Changing a nanobody against bacterial S-adenosylmethionine decarboxylase proenzyme

Target sequence: MNSLGRHILAEFYECDPAMLNDPAATERAMNEAAEVSGATIVQSVFHMFSPYGVSGVVVVAESHLAVHTWPEYGFAAVDYFTCGEVDVGAAIRWLEERFGAGRVTSREIERGALGVFGQGPGSGERAGVLAGPGNGEETR

Starting nanobody: QVQLQESGGGLVQAGGSLRLSCVASGRISDLDLMVWFRQAPGKERKFVAAIVGGSTLYAESVKGRFTISRDNAKNTVHLQMNSLKPEDTAVYYCHSYMAETKKPYWGKGTQVTVSS

Structure prediction before any mutation:
């Protein structure tokens, strides 16, 4: 890996609105996703918005997971930033189950590309599908 | 404090089956996450299967061959492993994450060896 870490951005559509508007259930699902991926949880902080929505962060030894939910649209946005060898795909598939999502998309972005800035990524990398575990072939 | 104890490992020929059990010494509930991980020699520990309530997930490499199940009356989680391959050789660890306390627990592992 030529970067300090990778950032997976996952979008969950057609989710269960009651689930997305429940801060305790959302926190549990996010903590479970971290555990399934093999991460070590340090702490988590979750906040309920009025009238709808939950936002939260799970701090892990390998960096973090974060979520924001829009129950009124059945939508959740999750990110997973990691510098370690964790199974982000397992976390995303777990959240698909727990949120009751009908459709999930994801993409992966390299962060801290310190070793490649002088050469730049090949033109295909800027124009094409990002490489790695989040290349769009997850279990959905 | 929860203690986890795995059993059911052993030596089996490729194509065979094994059933692992993980018995918890403390109470477990449908809200508690139970996970199987495995670790092959010289490799990192990898996710195999997870269950909480009625929700399950499997690693792609074991999907269709392994089944996780839970018996709350016995505080036990099982992993049924069918169509075993030499690549499944590893120490299998039971892992729990307790919903109420947010505490993880690990078993000591059980060896599974699949001969070709």
């Amino acid at each position: 890996m030529n970067s300090l870490g990778r950032h997976i951005l996952a979008e969950f559509y057609e989710c269960d609105p009651a689930m997305l508007n429940d801060p305790a259930a959302t926190e549990r699902a996010m903590n479970e996703a971290a555990e399934v991926s093999g991460a070590t949880i340090v702490q988590s902080v979750f906040h309920m918005f009025s009238p709808y929505g939950v936002s939260g962060v799970v701090v892990v030894a390998e960096s973090h997971l974060a979520v924001h939910t829009w129950p009124e649209y059945g939508f959740a946005a999750v990110d997973y930033f990691t510098c370690g060898e964790v199974d982000v795909g397992a976390a995303i598939r777990w959240l698909e189950e727990r949120f009751g999502a009908g459709r999930v998309t994801s993409r992966e972005i390299e962060r801290g590309a310190l070793g490649v800035f002088g050469q730049g990524p090949g033109s295909g990398e800027r124009a094409g599908v990002l490489a790695g575990p989040g290349n769009g072939e997850e279990t959905r | 404090q929860v203690q986890l104890q795995e059993s059911g490992g052993g030596l089996v020929q490729a194509g065979g089956s094994l059933r692992l059990s993980c018995v918890a010494s403390g109470r477990i509930s449908d809200l508690d996450l139970m996970v199987w991980f495995r670790q092959a020699p010289g490799k990192e520990r990898k996710f195999v299967a997870a269950i909480v309530g009625g929700s399950t997930l499997y690693a792609e490499s074991v999907k269709g061959r392994f089944t996780i199940s839970r018996d709350n009356a016995k505080n036990t989680v099982h992993l049924q492993m069918n169509s075993l391959k030499p690549e499944d050789t590893a120490v299998y660890y039971c892992h729990s994450y307790m919903a109420e306390t947010k505490k993880p627990y690990w078993g000591k592992g059980t060896q599974v060896t699949v001969s070709s």

The site on the target, S-adenosylmethionine decarboxylase proenzyme, spans helical residues from A24 to V36 and from A90 to R98, plus loop residues G38, I41, E85 and D87. Numbering is sequential along each chain, with no antibody scheme. All structures and outcomes here are computed, and none has been checked by experiment. Each round alters the parent, the best design so far.

Q: What do L57M in the binder's CDR2 and A99Y and K102D in its CDR3 do?

A: Computed binding goes up, and this becomes the parent. Methionine keeps leucine's contacts with target A90, R93 and W94, while Y99 rests against target R28, which alanine only grazes. D102 gives up the salt bridge to target E27, and binder Y97 loses target I41. This round alone cannot assign the credit.

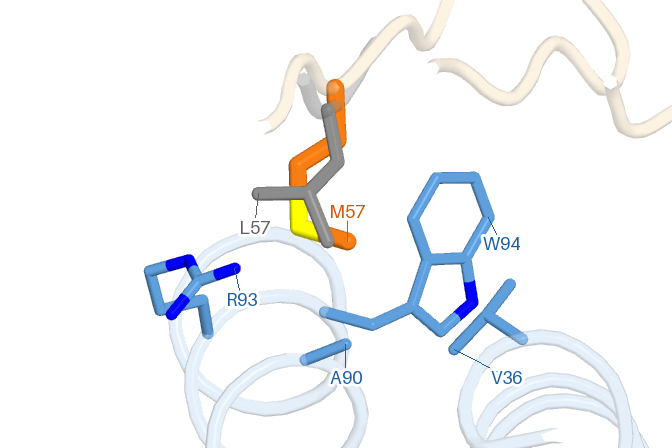
L57M beside target A90, R93 and W94, with the old side chain gray, the new one orange and the target blue. Each close-up shows one of several predicted models, with close polar atoms joined by dashes; the text counts only contacts that most of the models share.

Q: What about M57F with P104R in CDR3?

A: Computed binding drops sharply. F57 keeps target W94 but trades A90 and R93 for E97. R104 gains a salt bridge to target E35, which proline hardly reaches, yet that does not rescue the pair.

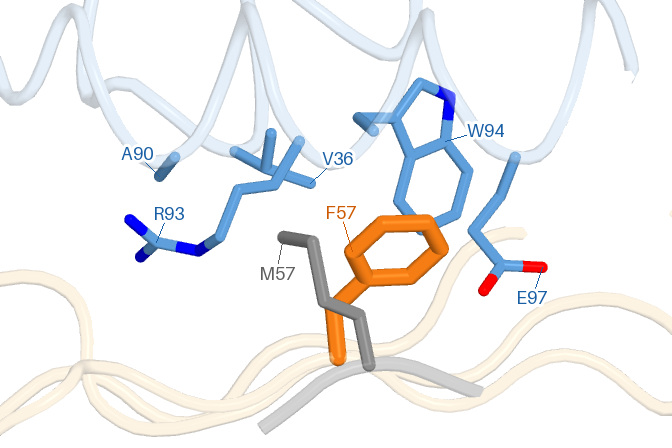
M57F near target A90, R93, W94 and E97.

Q: How do V35Y in CDR1 and S55A in CDR2 fare?

A: Computed binding falls steeply. In the parent, V35 only brushes target V36, and S55 skims target W94, E97 and R98. The variant cannot be placed reliably, and such light contacts do not explain the loss.

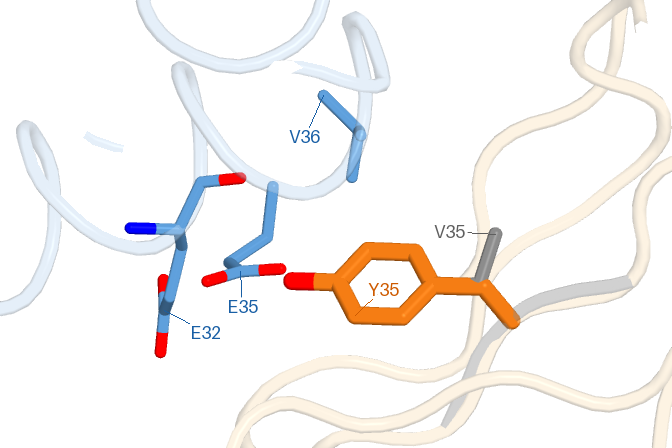
V35Y laid onto the parent's pose, with target E32, E35 and V36.

Q: What happens with L33V alone, in CDR1?

A: Computed binding goes far down. Leucine lies against target E32, V36 and W94, bridging both helical stretches. Valine gives no dependable pose, perhaps because it is too short to span them.

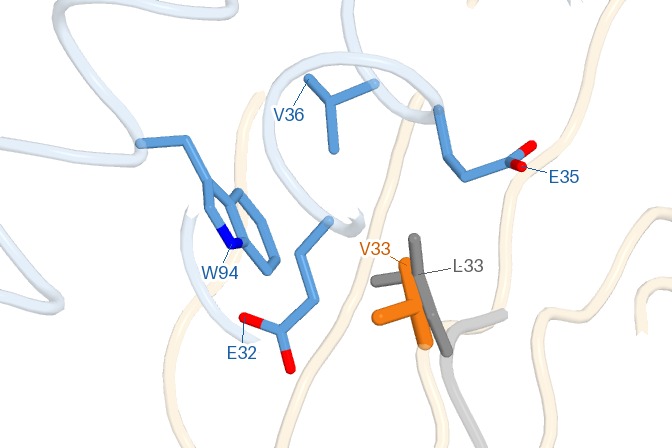
L33V among target E32, V36 and W94.

Q: And V52S in CDR2 with Y97Q in CDR3?

A: They lower computed binding greatly. S52 keeps target W94 and hydrogen-bonds to target E32 and R98, replacing valine's packing against R98. Q97 holds target E35 but loses N31, so the missing ring may outweigh the new polar contacts.

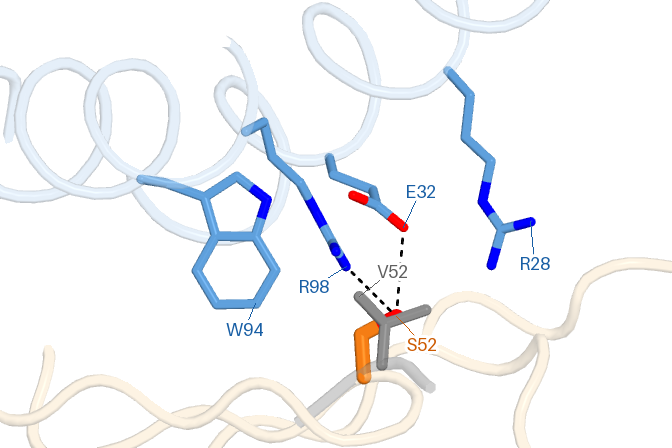
V52S with target E32, W94 and R98.

Q: What follows from V52R, T56S and Y97G?

A: Computed binding plunges, leaving no trustworthy pose. Arginine may crowd the spot where V52 meets target W94 and R98, and glycine removes the side chain covering target N31 and E35. T56, in CDR2, has only a glancing contact with target W94 to lose.

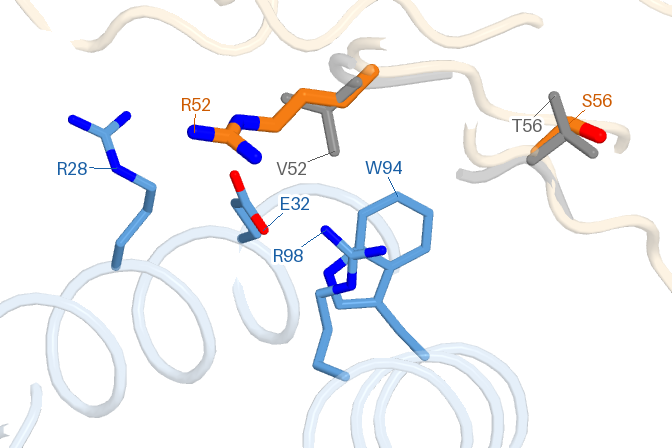
V52R and T56S near target W94 and R98.

Q: What do M57L and D102K do?

A: Computed binding rises, giving a new parent. L57 covers target A90, R93 and W94 as methionine does. K102 regains its salt bridge to target E27, an acid that aspartate would tend to repel, and binder Y97 recovers target I41. Only A99Y now separates this design from the start, so that change helps by itself, probably through its ring meeting target R28.

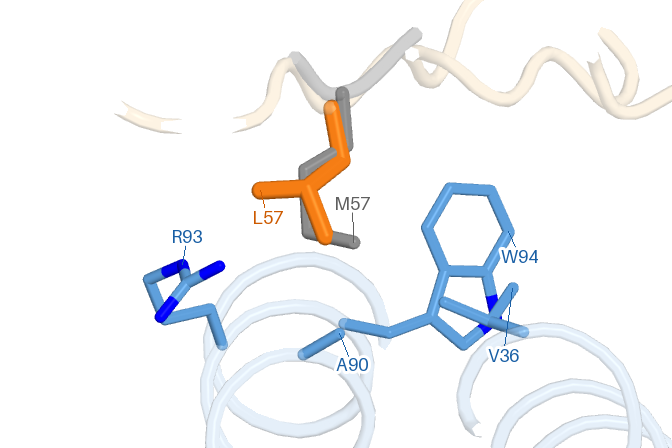
M57L beside target A90, R93 and W94.

Q: How about A50L and V52Y in CDR2, with K102M?

A: Computed binding is much lower, with no clear placement. Binder A50 and V52 both sit against target W94, where larger side chains may not fit, and methionine cannot form the salt bridge to target E27.

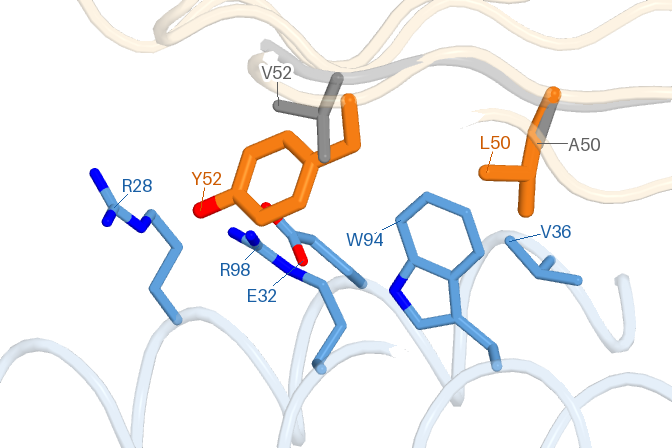
V52Y and A50L laid onto the parent's pose, near target V36, W94 and R98.

Q: What does L57D do alone?

A: It sends computed binding far down, and no reliable pose emerges. Leucine nestles against target A90, R93 and W94. Even with that arginine nearby, the patch seems to need a nonpolar surface that a short, charged aspartate cannot offer.

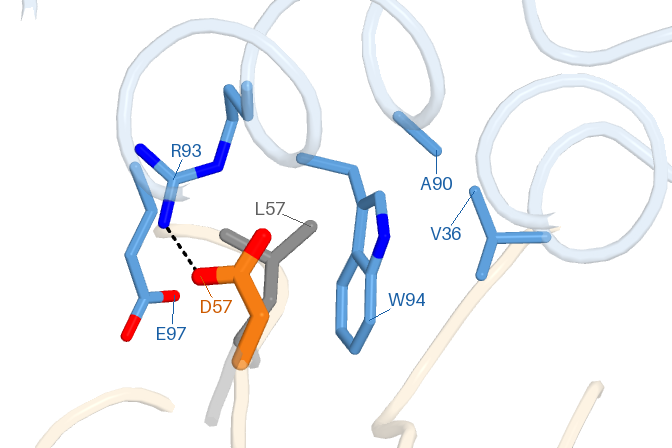
L57D with target A90, R93 and W94.

Q: What comes of V52T with Y97I?

A: Computed binding falls heavily. T52 keeps target W94 but loses R98, and I97 keeps target E35 but loses N31 and I41. Binder L33 picks up target E35, apparently too little to compensate.

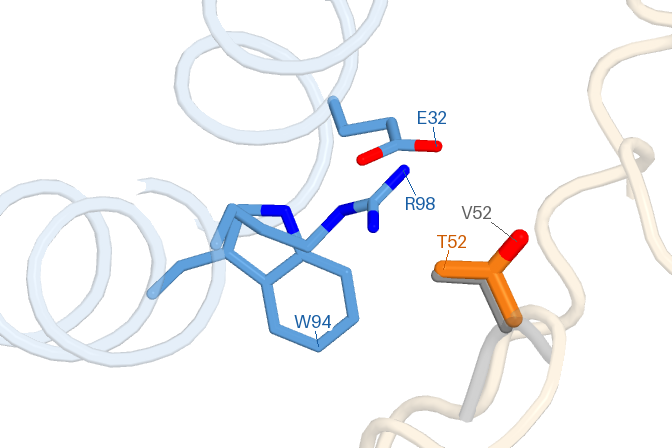
V52T near target E32, W94 and R98.

Q: How does L33V fare on the present parent?

A: Again computed binding drops a long way, without a credible pose. This supports the idea that leucine's reach across target E32, V36 and W94 matters beyond simply being hydrophobic.

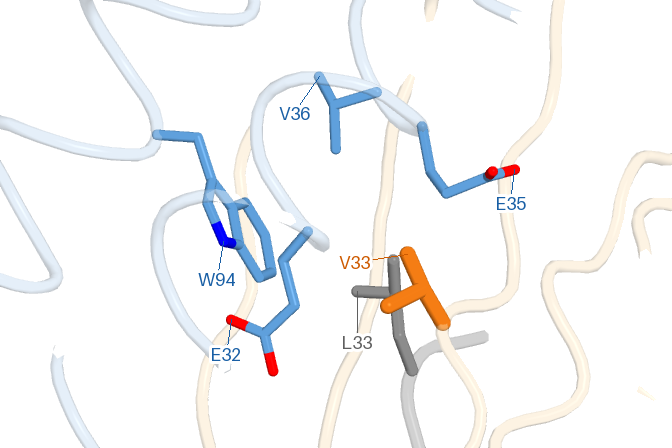
L33V beside target E32, E35, V36 and W94.

Q: And L31Q in CDR1, together with L57Y and P104K?

A: The loss in computed binding is large, and the pose is uncertain. In the parent, L31 has no lasting contact and P104 only grazes target E35. Suspicion therefore falls on a bulky tyrosine against target A90, R93 and W94, though that change is not isolated.

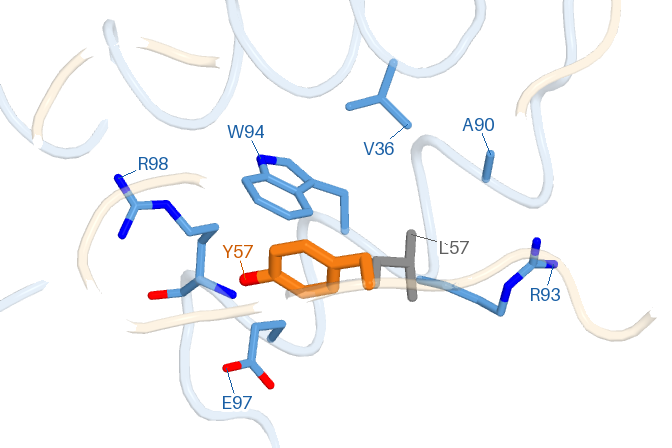
L57Y laid onto the parent's pose, with target A90, R93 and W94.

Q: What do Y97L and P104G do?

A: Computed binding declines steeply. L97 touches the same target residues as tyrosine, N31, E35 and I41, and G104 loses only a faint touch on target E35. The contacts do not explain this; the ring's shape or proline's stiffness may matter.

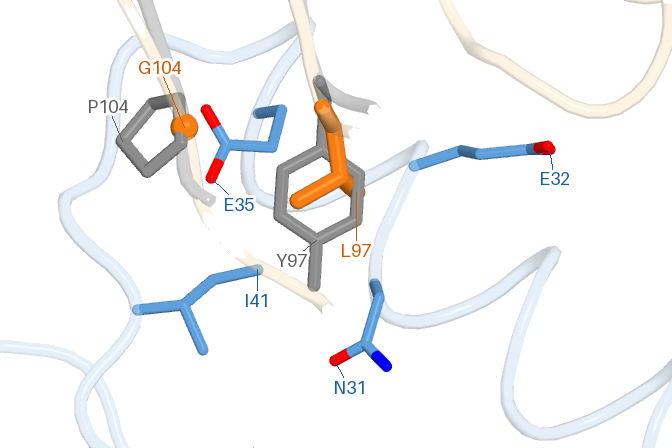
Y97L and P104G near target N31, E35 and I41.

Q: What about Y97E alone?

A: Computed binding goes down sharply, with no settled pose. The ring lying across target N31, E35 and I41 is gone, and its negatively charged replacement is likely repelled by target E35.

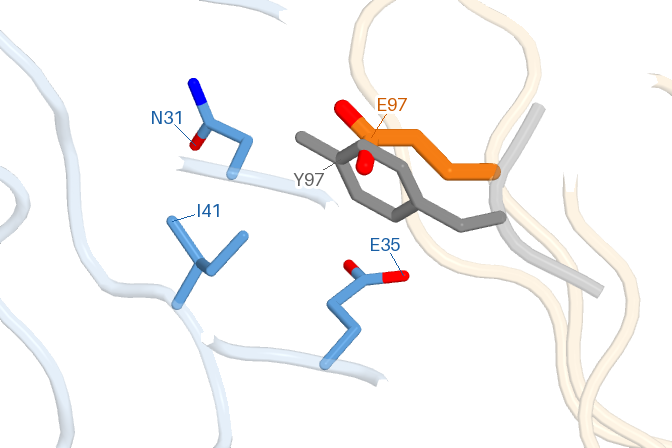
Y97E with target N31, E35 and I41.

Q: What happens with V52A alone?

A: Computed binding goes up, and the variant becomes the parent. A52 keeps target W94 and releases R98. Binder S55 now rests on target W94 and hydrogen-bonds to target R98, while binder D30 gains a backbone hydrogen bond to target R28. The smaller side chain may let the loops settle closer, so the earlier serine variant may owe its loss to the accompanying Y97Q.

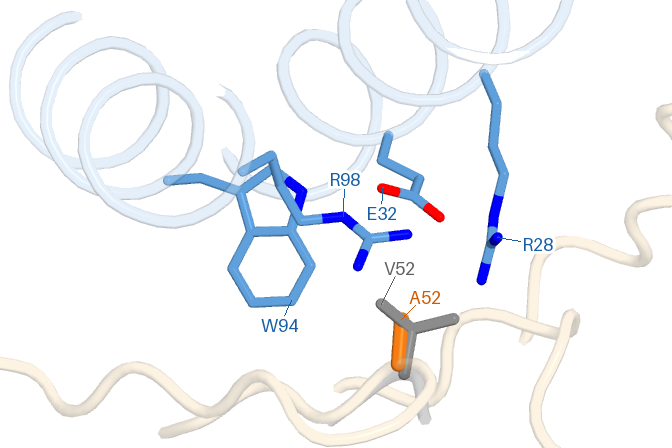
V52A among target R28, W94 and R98.

Q: How do L33D, V35I and K102Y fare?

A: Computed binding falls far, and the variant has no dependable placement. In this parent, V35 only brushes target V36, and K102 now scarcely reaches target E27 and N31. The likeliest cause is L33D, which puts a charge beside acidic target E32 and nonpolar V36 and W94.

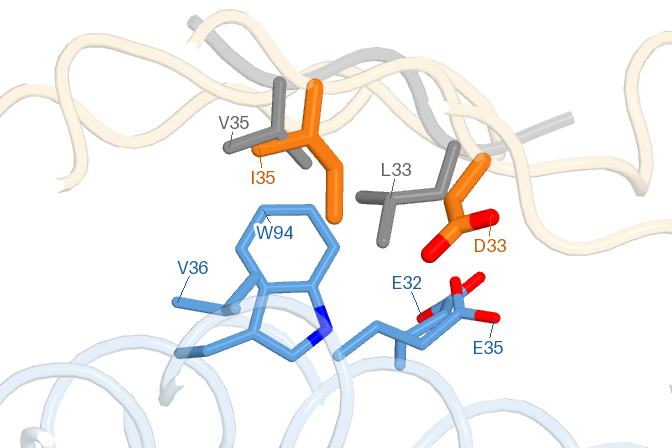
L33D and V35I near target E32, V36 and W94.

The best design carries V52A and A99Y. Its computed binding is far above that of the start, and its interface is predicted with confidence.

Final nanobody: QVQLQESGGGLVQAGGSLRLSCVASGRISDLDLMVWFRQAPGKERKFVAAIAGGSTLYAESVKGRFTISRDNAKNTVHLQMNSLKPEDTAVYYCHSYMYETKKPYWGKGTQVTVSS

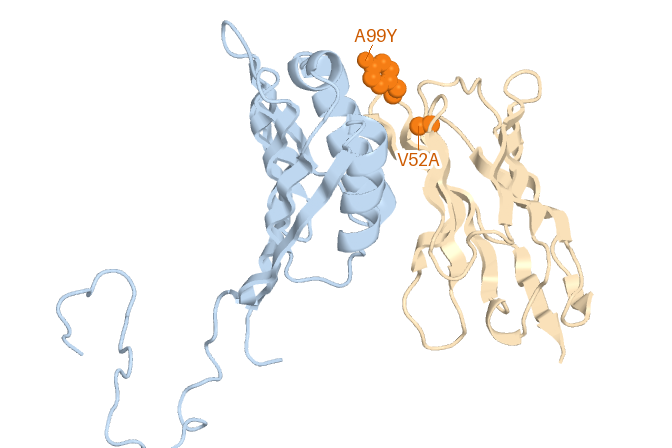
The whole final complex, with the target pale blue, the binder pale orange and the side chains of V52A and A99Y as orange spheres.

The predictions favor a snug nonpolar fit around target V36, A90 and W94: leucines at binder positions 33 and 57, alanine at 52 and probably at 50, and framework F47 alongside. They also favor tyrosines at binder 97, across target N31, E35 and I41, and at 99, against target R28.

Modelled hydrogen bonds surround this core. Binder S55 reaches target E97 and R98, binder H95 reaches target E35, and backbone bonds join binder D30 and L31 to target R28 and binder Y58 to target R93.

On the binder, the predictions argue against shortening L33 or putting an acid at 57 or 97. Bulky residues at 50 and 52, aromatic rings at 57 and other replacements for Y97 also look unfavorable, though that evidence comes only from combined changes.